The binder covered a stretch of β-strands and adjoining loops on a DUF1579 domain-containing protein from the Terrabacteria group. That surface had a cluster of aromatic and proline residues on one side and a more polar, charged patch on the other. The binder was a 125-residue nanobody (VHH), numbered here sequentially along its chain. All structures and binding outcomes below came from computation, and none was measured.

Target sequence: MAETIDEAREAAATTQAPTRNPGLKALEKLVGTWKVSGETKGQLVYEWMEGGFFLIARGDTEQGGKRTKHIEIIGYDHEAGAEPANVLTSRLYTDQGDTLSYTHEVDDKGVTSWFGAKGSPAAFRARWIDDDTLSGAWEWPGGGYTLTLSRIKPSGAR

Starting nanobody: DVQLVESGGGLVNPGGSLRLSCAASGRISSDYLMGWFRQAPGKEREFVVAITWDGSTFDAVSLEGRFTISRDNAKNTVYLQINSLRPEDTAVYYCASINSKTFNLIGMRRFVDYWGQGTLVTVSS

Predicted structure:
């Protein structure tokens, strides 16, 4: 009798609909098309993938005369059937065949990103100047570069 | 000018370890970081790990901490310790010197100032 009740509780605990991590809400401000300026320049476009679990960034940027196109997929990864991760990460793929991984913390004030794991000496820190301007820098010992994202509104839009 | 010479590659069994060395012949100042890249057959050269002037390191997350970079400033040499070797680690390993002020993480290998000629690591299957 006691085992039957415990089995019912365990079955109920494992039957749940997928849940979006509430941390994804902070990514909504990034959605749109952005002009990149500073030491890196070009364009970034952020769009939600269908389902709303992953933000897709498409970049076309240049630094030091070298142009790179990339796709970045941002979200809380997990294997199918596993618990969702509680760490916001991304994978970035370039037109040069590179794959890069980042860890992020995003809130209403801005974005912090680490190359690889949190605590990496290579980190990006940016803050919202207003709803249409995000400004910051990548930094590491001995170097770094700055960039500003300025929202581009569609031609003829209200 | 900087010349970089790698050594220590060879044939190893799965689960084994290797230590690669990269001897530098020129100036390596605080404006430079040193790194290791690798190129498997039929693939693009990819980032493995880097070490900054002050000894901080960052690596590719997919390598699960099996790769450790260190430096010996007295010998002007950088080392790569590779542990728990797997067949997929088979590649030519390249030492690289990168100006820290011009480096861009997205373009990585395109911002390398100096490359070594490479040393082959083969992990038997």
């Amino acid at each position: 009798m006691a085992e039957t009740i415990d089995e019912a509780r365990e079955a109920a605990a494992t039957t749940q609909a997928p849940t979006r991590n509430p941390g994804l809400k902070a990514l909504e401000k990034l959605v749109g098309t952005w002009k990149v300026s500073g030491e890196t320049k070009g364009q970034l476009v952020y769009e939600w993938m269908e389902g709303g679990f992953f933000l897709i960034a498409r970049g076309d940027t240049e630094q030091g005369g070298k142009r790179t196109k990339h796709i970045e997929i941002i979200g809380y990864d997990h294997e199918a059937g596993a618990e969702p991760a509680n760490v916001l990460t991304s994978r970035l793929y370039t037109d040069q065949g590179d794959t890069l991984s980042y860890t992020h913390e995003v809130d209403d004030k801005g974005v912090t990103s680490w190359f690889g794991a949190k605590g990496s000496p290579a980190a990006f820190r940016a803050r919202w100047i207003d709803d249409d301007t995000l400004s910051g820098a990548w930094e590491w010992p001995g170097g770094g570069y700055t960039l500003t994202l300025s929202r581009i509104k569609p031609s003829g839009a209200r | 000018d900087v010349q970089l010479v790698e050594s220590g590659g060879g044939l190893v069994n799965p689960g084994g370890s290797l230590r690669l060395s990269c001897a530098a012949s020129g100036r390596i100042s605080s404006d430079y970081l040193m790194g290791w890249f690798r190129q498997a057959p039929g693939k693009e050269r990819e980032f493995v790990v880097a070490i900054t002037w002050d000894g901080s390191t960052f690596d590719a997350v997919s390598l699960e901490g099996r790769f450790t970079i260190s430096r010996d400033n007295a010998k002007n040499t950088v080392y790569l310790q590779i542990n728990s070797l797997r067949p997929e680690d088979t590649a030519v390993y390249y030492c690289a010197s990168i100006n820290s002020k011009t480096f861009n993480l997205i373009g990585m290998r395109r911002f390398v100032d100096y490359w070594g000629q490479g040393t082959l690591v083969t992990v038997s299957s």

Each trial changed the best design so far, called the parent, and was compared with it.

## Trial 1: S100I

When S100I was applied in CDR3, predicted binding weakened sharply. The binder's S100 had made a backbone hydrogen bond to the target's W140. Isoleucine keeps that backbone, so its branched bulk may have crowded the site, but the variant had no reliable pose in which to check. The starting design remained the parent.

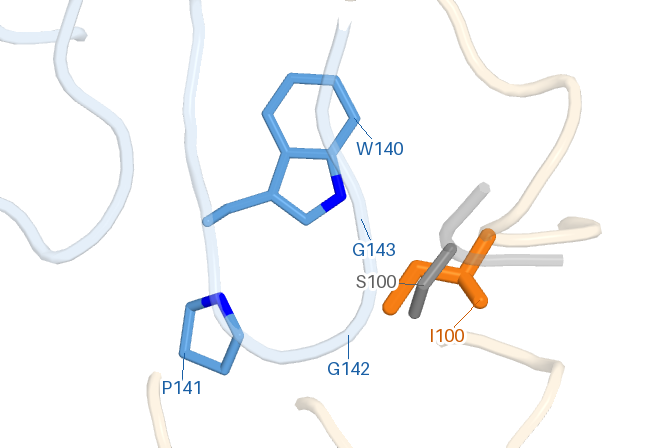
S100I beside the target's W140, P141 and G142, with the old side chain gray, the new one orange and target residues blue. In every panel, a dashed line is a polar contact in that particular model; a bond that most other predictions lack is treated as absent in the text.

## Trial 2: R110Q

R110Q, also in CDR3, seemed to hurt binding in the model and was dropped. The arginine had lain against the target's K66 and Q96 and hydrogen-bonded to T68 and the R67 backbone. The variant could not be placed confidently. Glutamine is shorter and uncharged, and plausibly could not span the same partners.

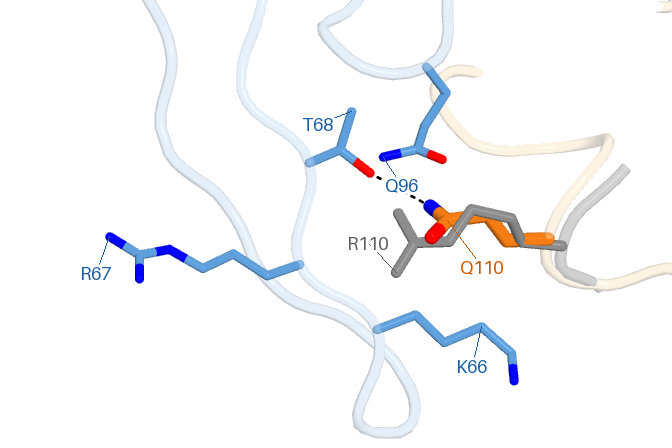
R110Q with the target's K66, R67, T68 and Q96.

## Trial 3: D54E

Carrying D54E in CDR2, the binder was predicted to hold the target far more weakly than the parent did, so the aspartate stayed. It had simply rested against the target's P141. No dependable pose emerged, and that single contact does not explain why one extra methylene cost so much.

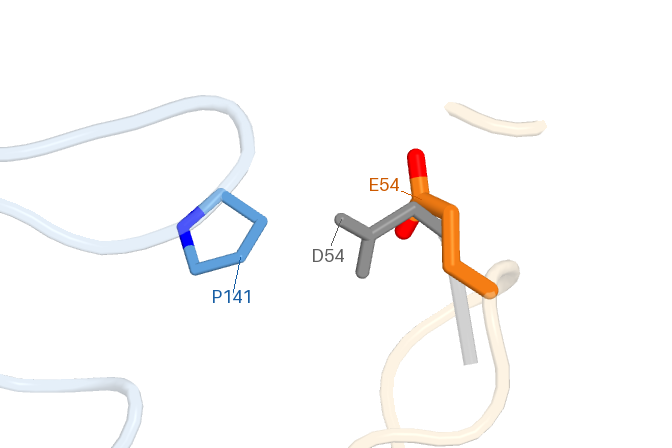
D54E next to the target's P141.

## Trial 4: D54L and F111L

As a result of D54L in CDR2 and F111L in CDR3, computed affinity fell steeply, and both were discarded. D54 had touched the target's P141, while F111 had lain against the target's K66. Leucine removed a charge at one site and a flat ring at the other. The pose was uncertain, and the two effects could not be separated.

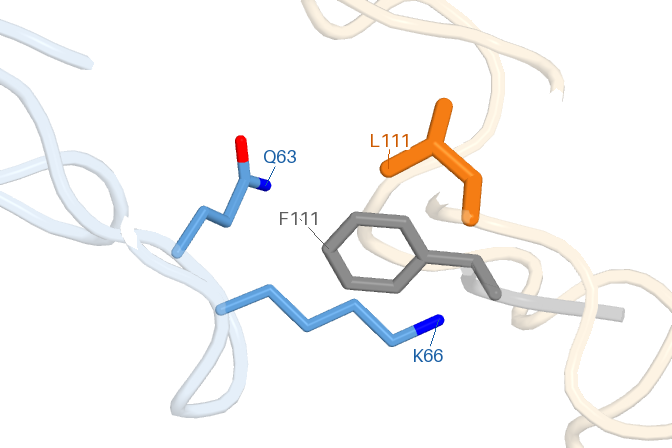
F111L with the target's Q63 and K66.

## Trial 5: L33Y

With L33Y in CDR1, the modelled interaction became much weaker, and the parent stood. L33 had made no steady contact with the target, and the variant found no convincing pose, so contacts offer no explanation. The larger ring may have disturbed the neighboring binder loops.

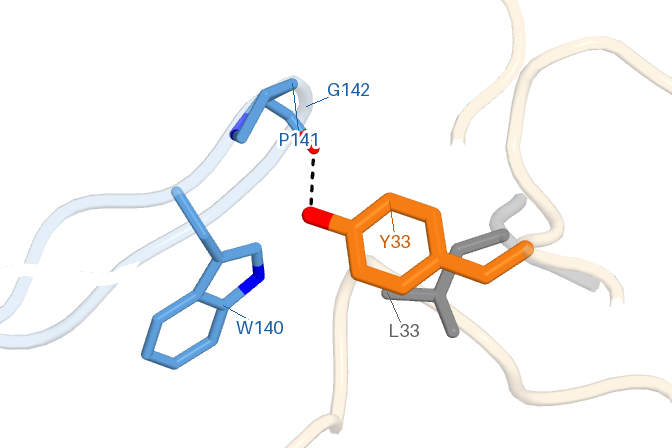
L33Y with the target's W140, P141 and G142.

## Trial 6: F58Y and S100A

F58Y in CDR2, paired with S100A in CDR3, appeared to harm predicted binding badly, and neither was kept. F58 had sat against the target's F115, P121 and A122, a nonpolar patch where an added hydroxyl might lack a partner. Alanine meanwhile removed the hydroxyl from the binder's S100, beside the target's W140. No trustworthy pose resulted, and either change could have been responsible.

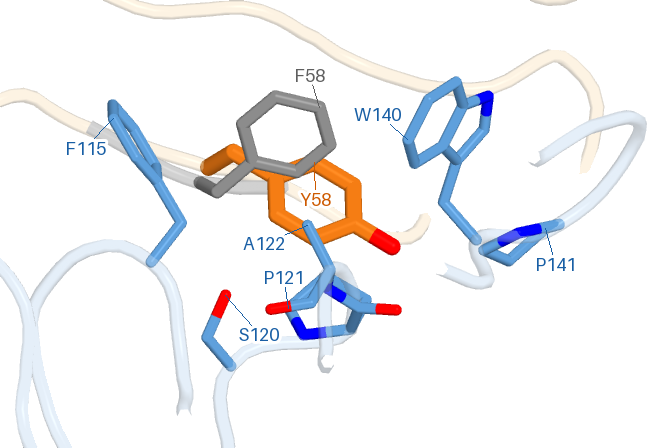
F58Y, laid onto the earlier design's pose, with the target's F115, P121, A122 and W140.

## Trial 7: F103Y

Carrying F103Y in CDR3, the binder formed a far weaker predicted interaction than the parent, which was retained. F103 had packed against the target's W140. Tyrosine makes the ring longer and its tip polar, which may have suited that spot poorly, though the model settled on no pose to confirm it.

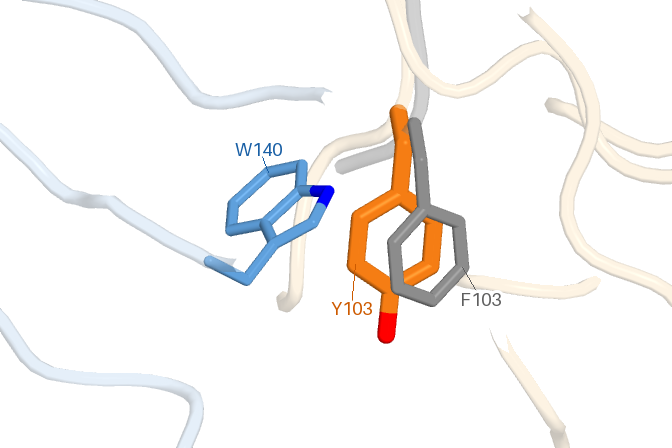
F103Y beside the target's W140.

## Trial 8: N104S and L105Q

Following N104S and L105Q in CDR3, expected affinity decreased, and the pair was set aside. N104 had hydrogen-bonded to the target's Q63 and packed on Q63 and Y145, whereas serine only grazed them. L105 had nestled among the target's F115, W138 and W140. Glutamine instead lay against Y102 and hydrogen-bonded to Y102 and Y145.

The binder's D54 also lost the target's P141, and its I106 lost L92. Giving up hydrophobic packing in an aromatic pocket was a plausible cost, but this trial did not isolate it.

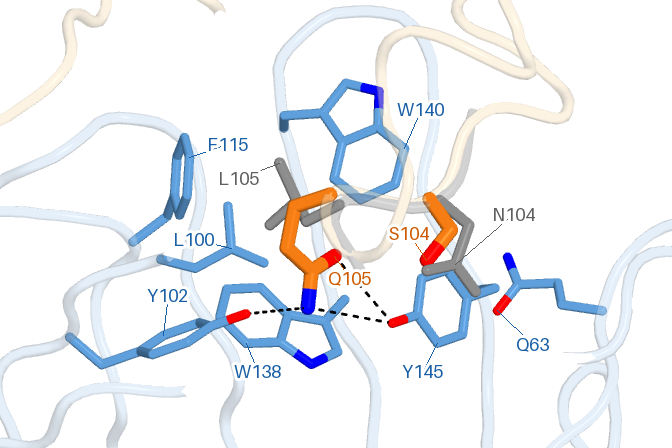
L105Q and N104S among the target's Q63, Y102, F115, W138, W140 and Y145.

## Trial 9: R109G

When R109G was made in CDR3, predicted binding dropped heavily, and the arginine was kept. It had formed a salt bridge with the target's D98, packed on Q96 and hydrogen-bonded to the Q96 backbone. Glycine removes the whole side chain and loosens the loop, and either effect might explain why no confident placement was found.

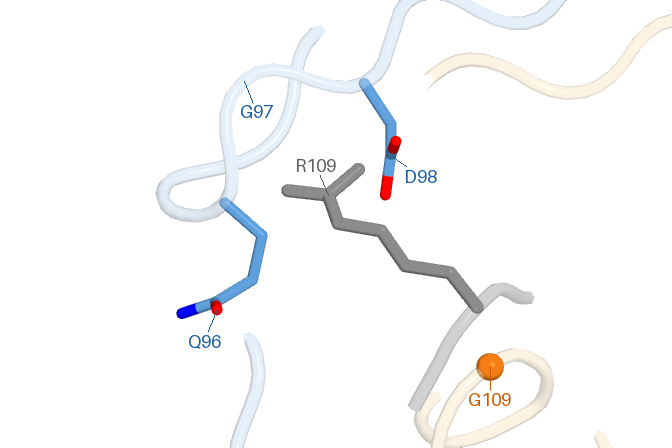
R109G, laid onto the earlier design's pose, with the target's Q96, G97 and D98.

## Trial 10: S100T and R110G

The CDR3 pair S100T and R110G looked very damaging to modelled binding and was not carried forward. Threonine added a branch beside the binder's backbone bond to the target's W140. Glycine removed the side chain that had reached the target's K66, R67, T68 and Q96. Other substitutions at each position had already fared poorly, and with no reliable pose, neither change could be singled out.

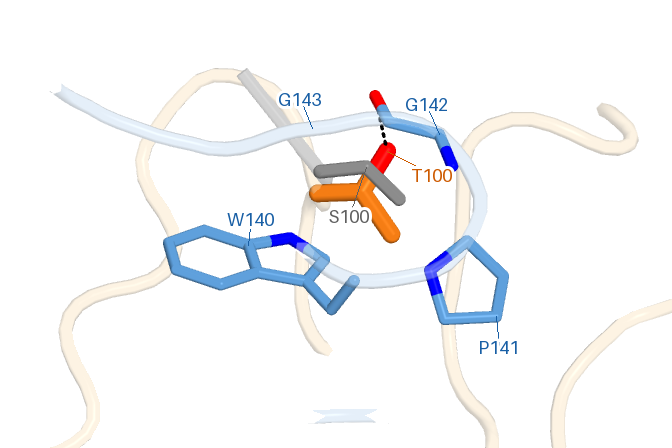
S100T with the target's W140, P141, G142 and G143.

## Trial 11: F103M and L105W

Carrying F103M and L105W in CDR3, the binder was predicted to bind more strongly than the parent, and it became the new parent. M103 kept phenylalanine's contact with the target's W140 and added a backbone hydrogen bond to Q63. W105 kept leucine's contacts with the target's F115, W138 and W140, reached A122, and made backbone hydrogen bonds to Y102 and Y145.

Nearby, the binder's N104 gained a hydrogen bond to Y145, and its I106 shifted from the target's T68 to H70 and Y102. The binder's D54 lost P141, and S100 lost its backbone bond to W140. The larger ring probably filled the aromatic pocket better, perhaps helped by a flexible methionine, but the credit belonged to the pair.

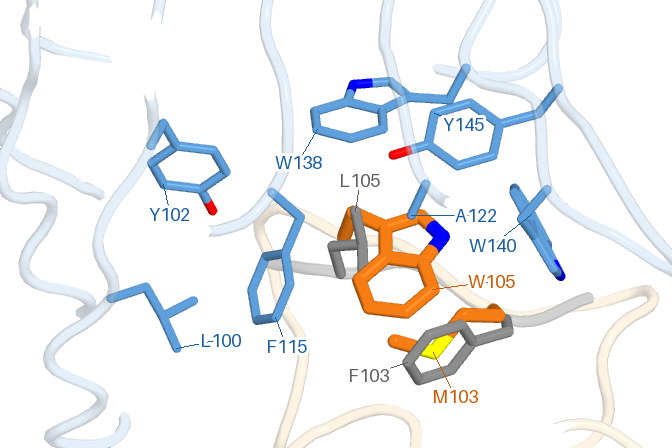
L105W and F103M with the target's Y102, F115, A122, W138, W140 and Y145.

## Trial 12: M103F and I106F

As a result of M103F and I106F in CDR3, computed affinity decreased greatly, so the parent was unchanged. M103 had packed on the target's W140, with a backbone bond to Q63, and I106 had fitted against the target's H70, L92 and Y102. Two more rigid rings around the binder's W105 may have overcrowded the loop, but there was no firm pose to inspect.

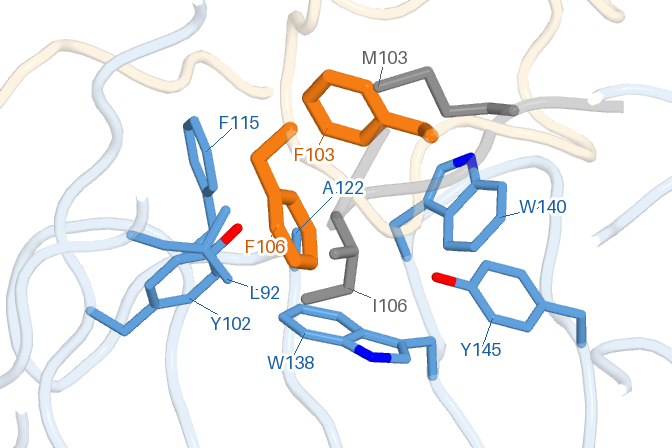
I106F and M103F, laid onto the earlier design's pose, with the target's L92, Y102, F115, W138 and W140.

## Trial 13: I106F and R110W

When I106F was combined with R110W in CDR3, the predicted interaction weakened severely, and both were dropped. In this parent, R110 had lain along the target's K66, R67 and Q96, hydrogen-bonding to Q96 and the R67 backbone. Tryptophan is a poor mimic of that flexible, charged side chain. Again no credible pose emerged. Both variants containing I106F had now fared badly, hinting at limited room by the target's H70, L92 and Y102, although it was never tried alone.

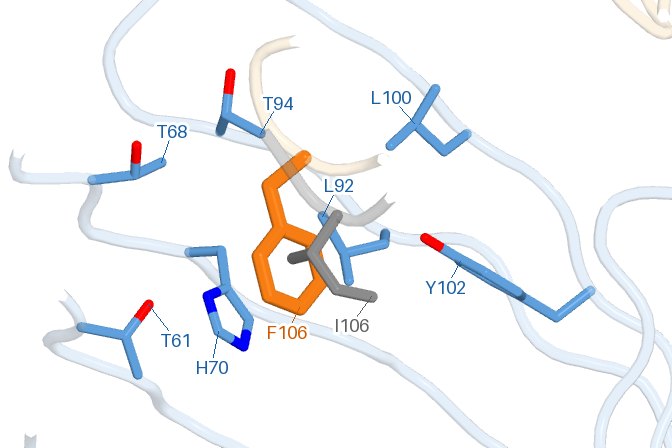
I106F with the target's T68, H70, L92 and Y102.

## Trial 14: N104S

N104S on its own seemed to help predicted binding greatly, and this variant became the parent. Asparagine had packed on and hydrogen-bonded to the target's Q63 and Y145. Serine kept just the Q63 packing and the Y145 bond. Elsewhere, the binder's S56 reached the target's P141, and its M108 and R110 gained backbone hydrogen bonds to D98 and K66, respectively.

The smaller residue may have let CDR3 settle more closely. The same change had been part of the weaker design in trial 8, where its neighbors at 103 and 105 were different, so context probably mattered.

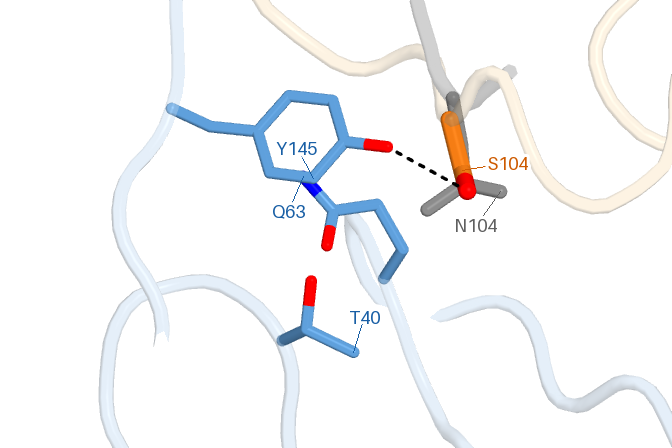
N104S with the target's T40, Q63 and Y145.

## Trial 15: F58I and R110L

Carrying F58I in CDR2 and R110L in CDR3, the binder had a much weaker modelled interaction than the parent, and neither change survived. I58 still touched the target's F115, P121 and A122 but lost phenylalanine's contact with W140. L110 kept the backbone bond to the target's K66 and the packing on K66 and Q96, but lost both packing and hydrogen bonding at R67.

The binder's F47, S56 and S100 also lost packing on L100, P141 and W140, respectively. A hydrogen bond from S100 to W140 and a salt bridge from R109 to the target's D98 appeared, apparently without compensating. Both new side chains may have been too short.

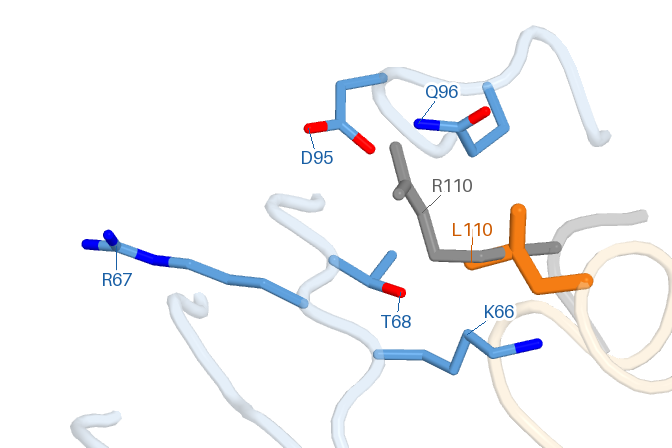
R110L with the target's K66, R67, T68 and Q96.

## Trial 16: W105P

As a result of W105P in CDR3, expected affinity declined, and tryptophan stayed. Proline still touched the target's F115, W138 and W140 and kept the backbone bond to Y102, but lost A122 and the bond to Y145. The binder's S104 gained packing on Y145, its I106 reached W138, and its S100 traded packing on W140 for a backbone bond. The small ring probably filled the pocket less completely, and proline has no backbone NH to donate.

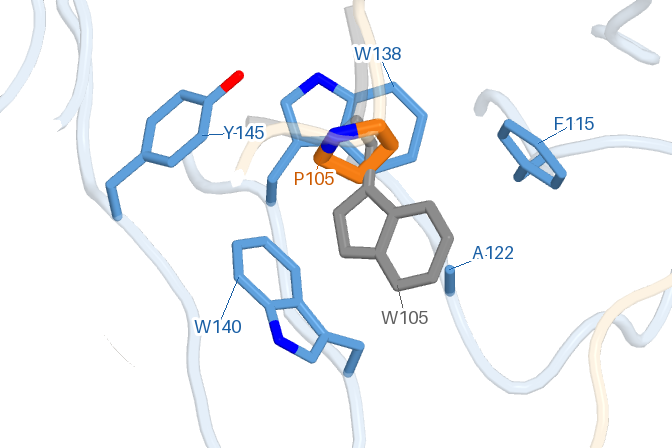
W105P among the target's F115, A122, W138, W140 and Y145.

## Trial 17: S104T

When S104T was applied in CDR3, predicted binding weakened sharply, and serine was retained. Threonine packed on the target's Q63 and Y145 but lost serine's hydrogen bond to Y145. The binder's W105 also lost its backbone bond to Y102, while its F47 and S100 lost packing on L100 and W140.

New polar contacts from the binder's S100, R109 and R110 to the target's W140, D98 and T68 did not make up the difference. The extra methyl likely nudged the loop out of position, consistent with serine also outperforming the larger asparagine.

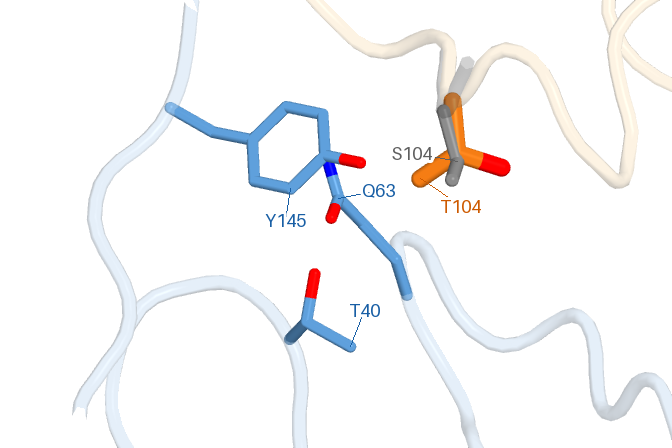
S104T with the target's T40, Q63 and Y145.

## What the target wants

The best design overall came from trial 14 and carried F103M, N104S and L105W. It had a confidently modelled interface and was predicted to bind far better than the starting nanobody.

Final nanobody: DVQLVESGGGLVNPGGSLRLSCAASGRISSDYLMGWFRQAPGKEREFVVAITWDGSTFDAVSLEGRFTISRDNAKNTVYLQINSLRPEDTAVYYCASINSKTMSWIGMRRFVDYWGQGTLVTVSS

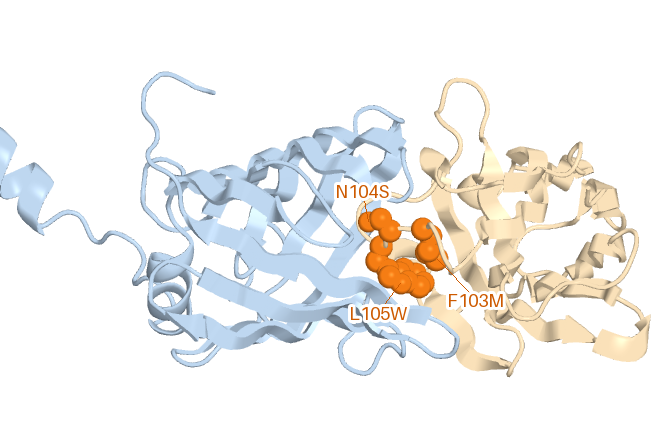
The whole final complex, with the target pale blue, the binder pale orange and the side chains that differ from the start as orange spheres.

The predictions favored an interface carried mainly by CDR3. At its center they preferred a large aromatic at binder position 105, set among the target's F115, A122, W138 and W140, with its backbone bonded to Y102 and Y145. Alongside it they favored flexible methionine at 103, small unbranched serine at 104 and isoleucine at 106. The binder's F47, F58 and M108 completed the hydrophobic cover around the target's F115.

On the polar side, the predictions favored the long arginines at binder positions 109 and 110, running along the target's K66, R67, Q96 and D98. The binder's F111 and D113 also met K66, through packing and a salt bridge.

The single changes to avoid, by these predictions, were added bulk at binder positions 33, 54, 100 and 104, tyrosine at 103, proline at 105 and shortening either arginine. Glutamine at 105, phenylalanine at 106 and replacements for F58 or F111 also looked unfavorable, but were only tried in pairs. Overall, the predictions favored a well-filled aromatic pocket and a closely seated CDR3 backbone, and extra polar contacts did not rescue designs that gave those up.